Biochemist: The target is a PIN domain nuclease from Streptomyces, possibly one domain of a longer protein, and the binder is a nanobody. PIN domains are best known for cutting RNA. Here are the two starting chains, each numbered straight along the sequence shown rather than by an antibody scheme.
Target: MAGQFVVYDAGALVAAQRKQGRFCLLHQTLVAARRTLLVPVPVYVQVYRADPRQHGLHVVLKAAELHRADRNIADLAARALRETGTDDAVDAIVAATAVAHRAPVVTGDEGDIRSLLEALDAFKHPVLAV
Starting nanobody: QVQLQESGGGLVQAGGSLRLSCAASGSIFNDVIEGWYRQAPGKEREFVATIITSDYTIYADSVKGRFTISRDNAKNTVYLQMNSLKPEDTAVYYCAVLVVHPDRENDYERYWGQGTQVTVSS

Modelled complex:
Amino acid sequence: MAGQFVVYDAGALVAAQRKQGRFCLLHQTLVAARRTLLVPVPVYVQVYRADPRQHGLHVVLKAAELHRADRNIADLAARALRETGTDDAVDAIVAATAVAHRAPVVTGDEGDIRSLLEALDAFKHPVLAV
Amino acid sequence: QVQLQESGGGLVQAGGSLRLSCAASGSIFNDVIEGWYRQAPGKEREFVATIITSDYTIYADSVKGRFTISRDNAKNTVYLQMNSLKPEDTAVYYCAVLVVHPDRENDYERYWGQGTQVTVSS
């Protein structure tokens, strides 16, 4: 039985690092519901610093799966950037990963992510703001 | 504080239906995630269903397709429609509400109802 996926962006992982209450509630619910939590590799690169002060982040990353974008996801991300006229490659990879897996996105900035999702024709794609 | 009152449990034959209700009263301006959990005798409490947003609900695999969670915001009530019930659905069902206190960003609380018994006979 394939696991159902949820994608975390950098803002979600920053919220994890801060042990933000809304993120903690959402994360615990997703774990209880046995969701597979995807962290795109570039998102990991943006946040992880091997710093003991990142304890909250480390706990969440142990429960998550690092996700490598394939060529299809990379092409979708490039299209999203072209169509929005923006240049945040990491957010574009997040949106493309979410579209490819039909997975909601947990994000600290719903507007930017939704704009990229809409560029990929994902107009009612779930976005979970934290 | 949040107070939760479940209702709608009972005894039903396999294949039957029940609708559970959870009326919430109390706090405002809190981020709230509402859900249903259940506990059968001798087992750990397990996740059943949650509404995270109007467009995103999650169900445990064992109930997917048979149970539907919904919310009536005007009545501040969450429902669990349970169709095609099986003996293995027998459990005490708990409504749970998770809230974040707005003044304490790293502090959240889970509130539980007292539970309602669902018994499915074969």
What does the binding site look like?

Structural biologist: It is mostly helical. Target residues R18 to A33 supply much of it, with L25, L26, L30, A32 and A33 giving a greasy surface and R18, R22, Q28 and T29 adding charge and polarity. R35 and L128 on strands, and P104 and P126 in loops, complete the edge. In the starting model, the nanobody's CDR1 places D31 by R22 and I33 on L25 and L26. From CDR2, I52 covers L26 and T29, Y56 covers P104 and L128, and I58 covers A33 and R35. CDR3 runs along R18 to Q28, while framework F47 rests on A32 and A33. Every structure and every outcome we discuss is computed, not measured.

Biochemist: Take two CDR3 mutations together, E105P + Y108H. Harmful or helpful?

Structural biologist: Helpful, apparently: the variant is predicted to bind better, so P105 and H108 enter the reference. Position 105 keeps its backbone-to-backbone hydrogen bond with target G21. Y108 lies on C24 and Q28 and hydrogen-bonds to Q28; H108 keeps that bond and lies on G21 and C24. V100 loses its contact with L25. The side chain of E105 had no listed contact, so I infer that little was lost with it, but the contacts don't show which mutation helps.

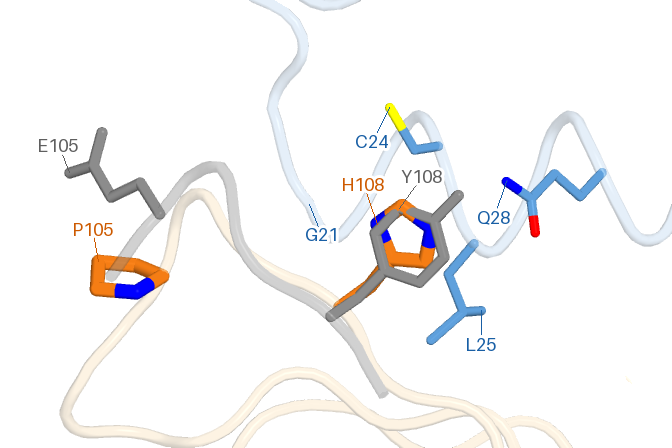
Close-up of Y108H and E105P, with the old side chains gray, the new ones orange and target residues G21, C24, L25 and Q28 blue. Each close-up shows one of several predicted models, with close polar atoms joined by dashes; the description keeps to bonds found in a majority of the models.

Biochemist: Next, D31E in CDR1 with Y56T in CDR2. Is D31E + Y56T a gain-of-affinity change?

Structural biologist: No, predicted affinity drops far below the reference. D31 forms a salt bridge with target R22, whereas E31, though equally charged, holds no lasting contact. Y56 spreads over P104 and L128; T56 only grazes L128. The nanobody also shifts on the target, and P105 loses its bond to G21. The likely reason is the combined loss of a charge pair and a broad aromatic surface, with the shares unknown.

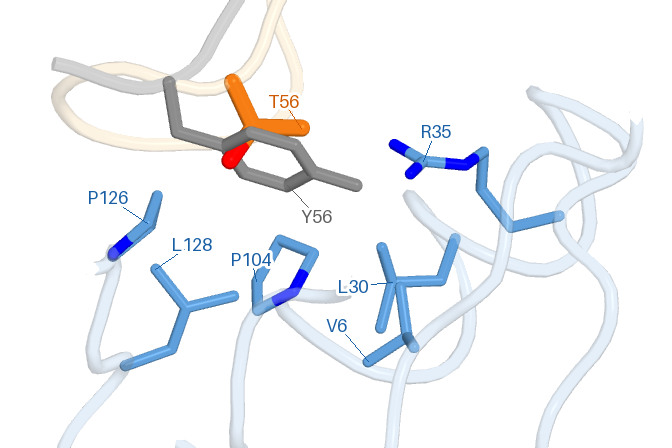
Close-up of Y56T, with target residues V6, L30, R35, P104, P126 and L128.

Biochemist: Back to CDR3 for V100L + D107N. Where does that variant land relative to the reference?

Structural biologist: Below it, by prediction. V100 rests on target G21, and so does L100. D107 only brushes G21, and N107 has no stable contact at all. Those small differences don't explain the drop, and this pair alone can't say which mutation is responsible.

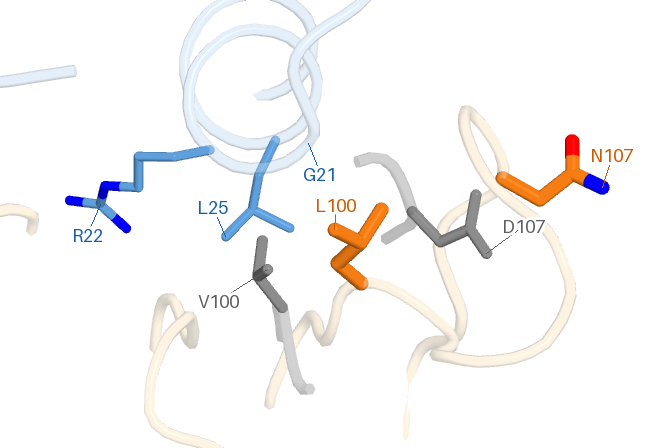
Close-up of V100L and D107N, with target residues G21, R22 and L25.

Biochemist: Does H108F + R110I, also in CDR3, reduce predicted binding to the target?

Structural biologist: Yes, it is predicted to reduce it. H108 touches G21 and C24 and hydrogen-bonds to Q28. F108 covers C24, L25 and Q28 but cannot make that bond. Position 110 grazes Q28 with either side chain. My inference is that an aromatic ring with no polar group serves Q28 poorly, though R110I may contribute.

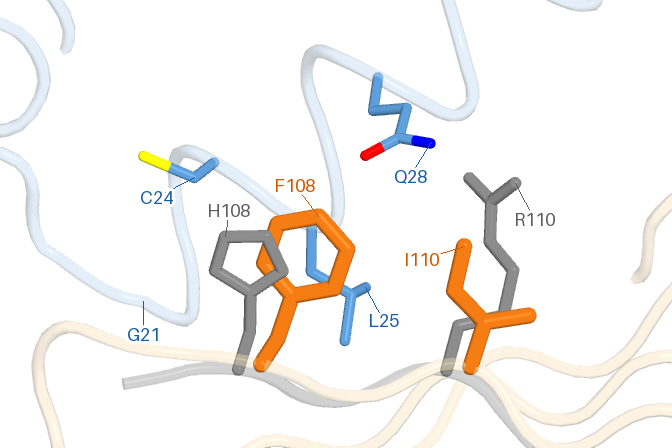
Close-up of H108F and R110I, with target residues G21, C24, L25 and Q28.

Biochemist: Comment on whether V99D, a single CDR3 mutation, favours or disfavours binding.

Structural biologist: It strongly disfavours binding, according to the prediction. V99 touches target L25 only lightly, and D99 does the same. Elsewhere, D31 loses its salt bridge with R22. The probable cause is the new negative charge, which gains nothing from a greasy leucine.

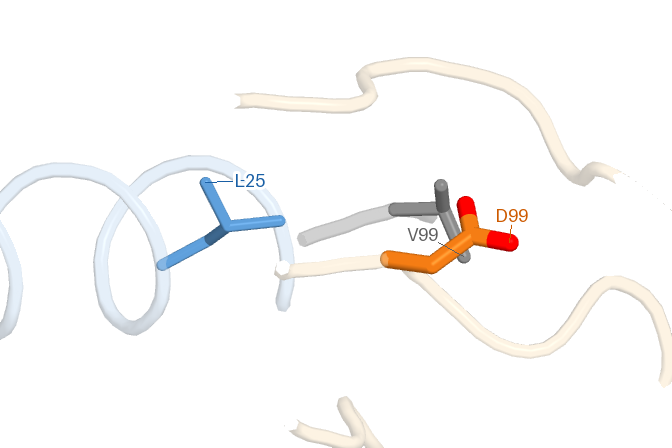
Close-up of V99D, with target residue L25.

Biochemist: V100L can also be taken alone, with D107 left in place. Harmful or helpful?

Structural biologist: Harmful, apparently, with predicted binding below the reference. L100 still sits against G21, as V100 does, but P105 loses its backbone hydrogen bond to G21. Leucine's extra bulk may fit less well here. Since V100L is enough by itself to lower the prediction, it could account for the earlier pair's drop, leaving the effect of D107N unresolved.

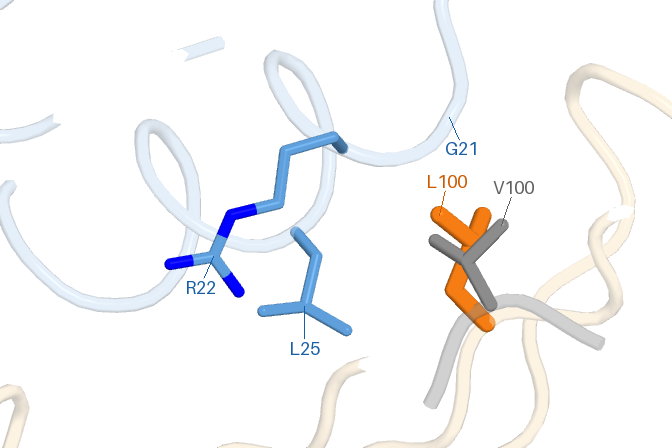
Close-up of V100L, with target residues G21, R22 and L25.

Biochemist: Now CDR1 and CDR2 together: is I33Q + Y56V a gain-of-affinity change?

Structural biologist: No, predicted affinity is far lower. I33 covers L25 and L26; Q33 keeps only L25. Y56 covers P104 and L128; V56 keeps only L128. I52 leaves T29, and I58 leaves both A33 and R35. There are gains, including a salt bridge from the nanobody's D61 to R35, but they don't make up for this in the prediction. I infer that a polar side chain at 33 and a smaller one at 56 cover this greasy surface less well.

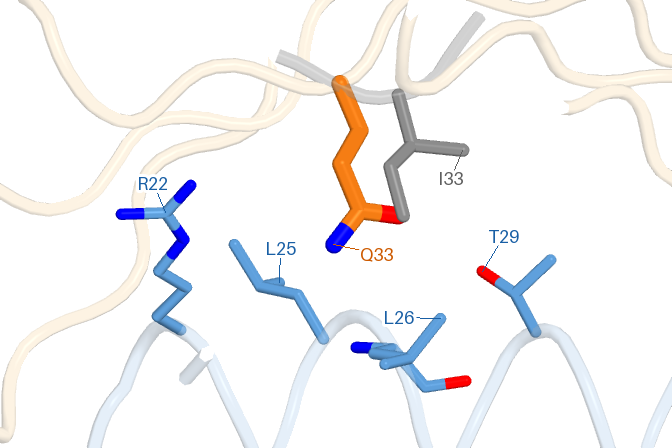
Close-up of I33Q, with target residues R22, L25, L26 and T29.

Biochemist: Where does the CDR2 variant D55N + Y56N land relative to the reference?

Structural biologist: Far below it, by prediction. D55 merely skims target P126, and N55 has no stable contact. N56 still reaches L128 but gives up P104. The nanobody shifts, I58 swaps A33 and R35 for L30, and I52 loses T29. Asparagine is small and polar where tyrosine offered a wide ring, which is a plausible reason, but D55N is not separated from it.

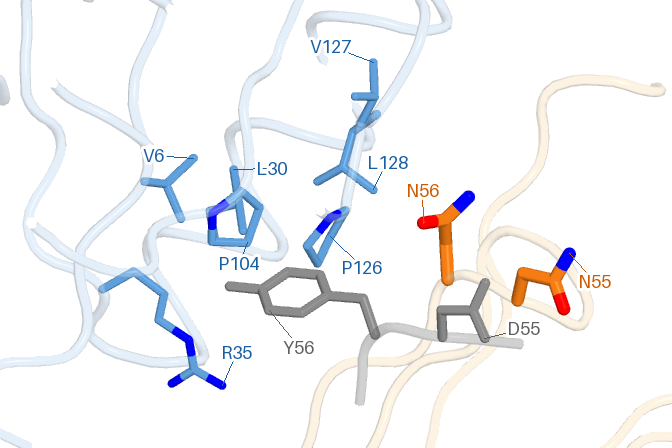
Close-up of Y56N and D55N, with target residues V6, L30, R35, P104, P126, V127 and L128.

Biochemist: Does L98G, in CDR3, reduce predicted binding to the target?

Structural biologist: No, it is predicted to increase it, and G98 joins P105 and H108 in the reference. L98 sits on target L25, while G98 scarcely meets it. In exchange, I33 gains contact with R22, H108 reaches L25, and R110 hydrogen-bonds to T29. Removing a bulky side chain probably makes room for these neighbours.

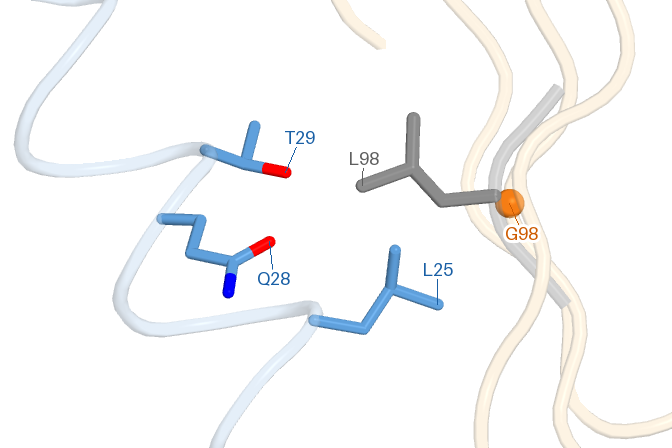
Close-up of L98G, with target residues L25, Q28 and T29.

Biochemist: Comment on whether I33Y, in CDR1, favours or disfavours binding.

Structural biologist: It does neither; predicted binding is about the same, and I33 stays in the reference. Y33 keeps I33's contacts with R22, L25 and L26 and adds a hydrogen bond to the backbone of R22. N106 and R110 also gain bonds to the target's backbone, at R18 and L25, but V100 leaves G21. Tyrosine offers both a ring and a polar group, so it plausibly replaces isoleucine without a net gain.

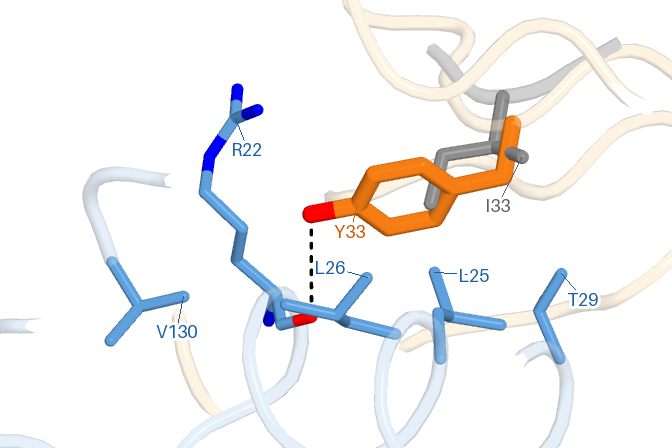
Close-up of I33Y, with target residues R22, L25, L26, T29 and V130.

Biochemist: What about I58H, at the edge of CDR2? Harmful or helpful?

Structural biologist: Harmful, apparently, with predicted binding below the reference. I58 touches A33 and R35. H58 gives up A33 but stays on R35 and hydrogen-bonds to it; I33 loses R22. The new bond evidently isn't enough in the prediction. One possible reason is that histidine is polar and can carry a positive charge, a poor match for arginine.

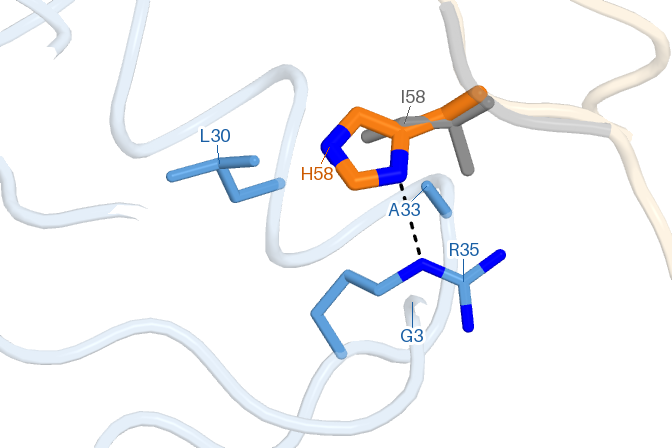
Close-up of I58H, with target residues G3, L30, A33 and R35.

Biochemist: Two CDR3 mutations again: is G98F + V100I a gain-of-affinity change?

Structural biologist: No, predicted affinity falls far below the reference. F98 lies firmly on L25, which G98 hardly touches, and I100 keeps V100's contacts with G21 and R22. Yet I33 loses R22, Y56 loses P126 and H108 loses L25. I suspect the large ring at 98 crowds its neighbours, though V100I could share the blame.

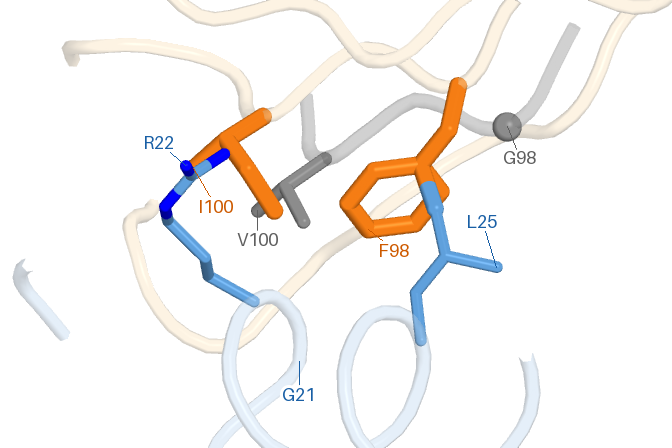
Close-up of V100I and G98F, with target residues G21, R22 and L25.

Biochemist: Where does I58L + H108Y, one mutation in CDR2 and one in CDR3, land relative to the reference?

Structural biologist: On par, by prediction, so the reference keeps I58 and H108. L58 holds R35 but not A33, while D61 gains a salt bridge with R35. Y108 reproduces all of H108's contacts: G21, C24, L25 and the hydrogen bond to Q28. Both rings at 108 have a polar group, which probably explains why that bond survives.

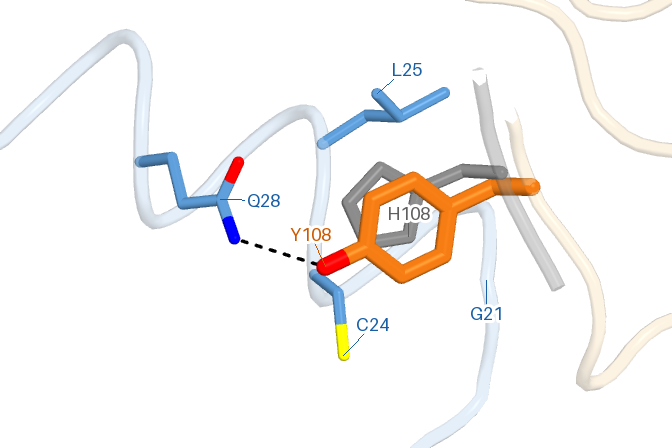
Close-up of H108Y, with target residues G21, C24, L25 and Q28.

Biochemist: Does G98A + P105V, within CDR3, reduce predicted binding to the target?

Structural biologist: Yes, it is predicted to reduce it. A98 settles on L25, where G98 makes only slight contact. V105 loses the backbone hydrogen bond that P105 has with G21 and just brushes that residue, and I33 loses R22. The missing hydrogen bond is a likely factor, but G98A changes at the same time.

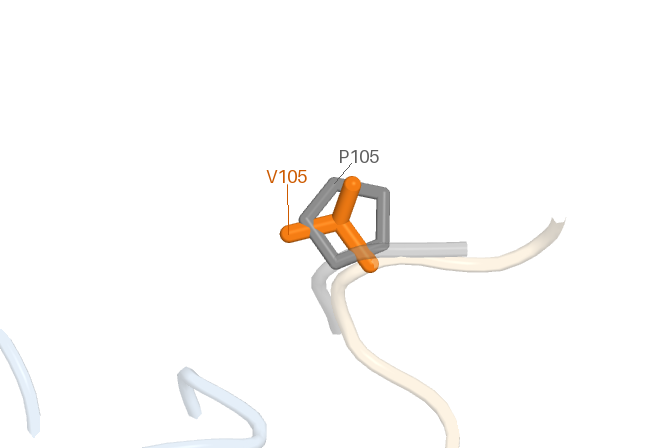
Close-up of P105V, with no target residue close enough to be drawn.

Biochemist: Comment on whether I58P + R110I, in CDR2 and CDR3, favours or disfavours binding.

Structural biologist: It favours binding, according to the prediction, and P58 and I110 enter the reference. I58 covers A33 and R35, while P58 just reaches R35. R110 gives up its hydrogen bond to T29, and I110 lies on L25 instead. I52 and Y56 both gain contact with L30. A greasy side chain suits L25, which may be part of the reason, but the two mutations aren't separated.

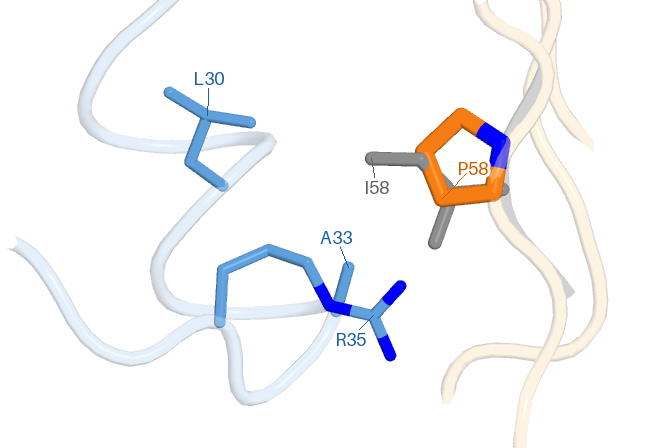
Close-up of I58P, with target residues L30, A33 and R35.

Biochemist: Which design stands as the overall best, and how does it compare with the start?

Structural biologist: This last variant does. It carries I58P, L98G, E105P, Y108H and R110I, and its predicted binding is far better than the starting design's.
Final nanobody: QVQLQESGGGLVQAGGSLRLSCAASGSIFNDVIEGWYRQAPGKEREFVATIITSDYTPYADSVKGRFTISRDNAKNTVYLQMNSLKPEDTAVYYCAVGVVHPDRPNDHEIYWGQGTQVTVSS

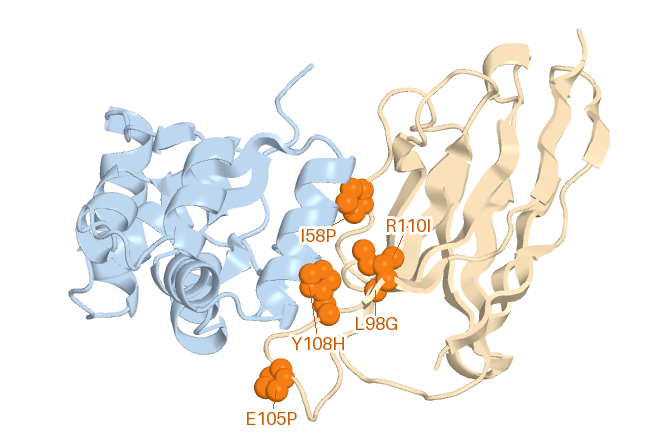
The whole final complex, with the target pale blue, the binder pale orange and the side chains that differ from the start shown as orange spheres.

Biochemist: So what does this target want from a binder?

Structural biologist: The predictions favor greasy and aromatic cover over the helix, with a few well-placed polar contacts. In CDR1, keep D31 for its salt bridge with R22; glutamate did poorly, though alongside Y56T. Position 33 takes isoleucine or tyrosine, while glutamine appeared only in a much weaker pair. In CDR2, keep Y56: threonine, valine and asparagine each came with a large predicted loss, always beside another mutation. Position 58 accepts nonpolar side chains, including proline, but histidine alone is unfavorable.

In CDR3, keep 98 as glycine; alanine and phenylalanine appeared only in weaker pairs. Avoid a negative charge at 99, and keep valine at 100, since leucine alone lowers the prediction. At 105, proline preserves the backbone bond to G21, which valine lost. At 108, use a ring that can hydrogen-bond to Q28, histidine or tyrosine rather than phenylalanine. Isoleucine at 110 works in the final design next to H108 and P58, but its own effect is unknown. F47, T50 and I52 also line the modelled interface; none was varied, so keeping them is the cautious choice.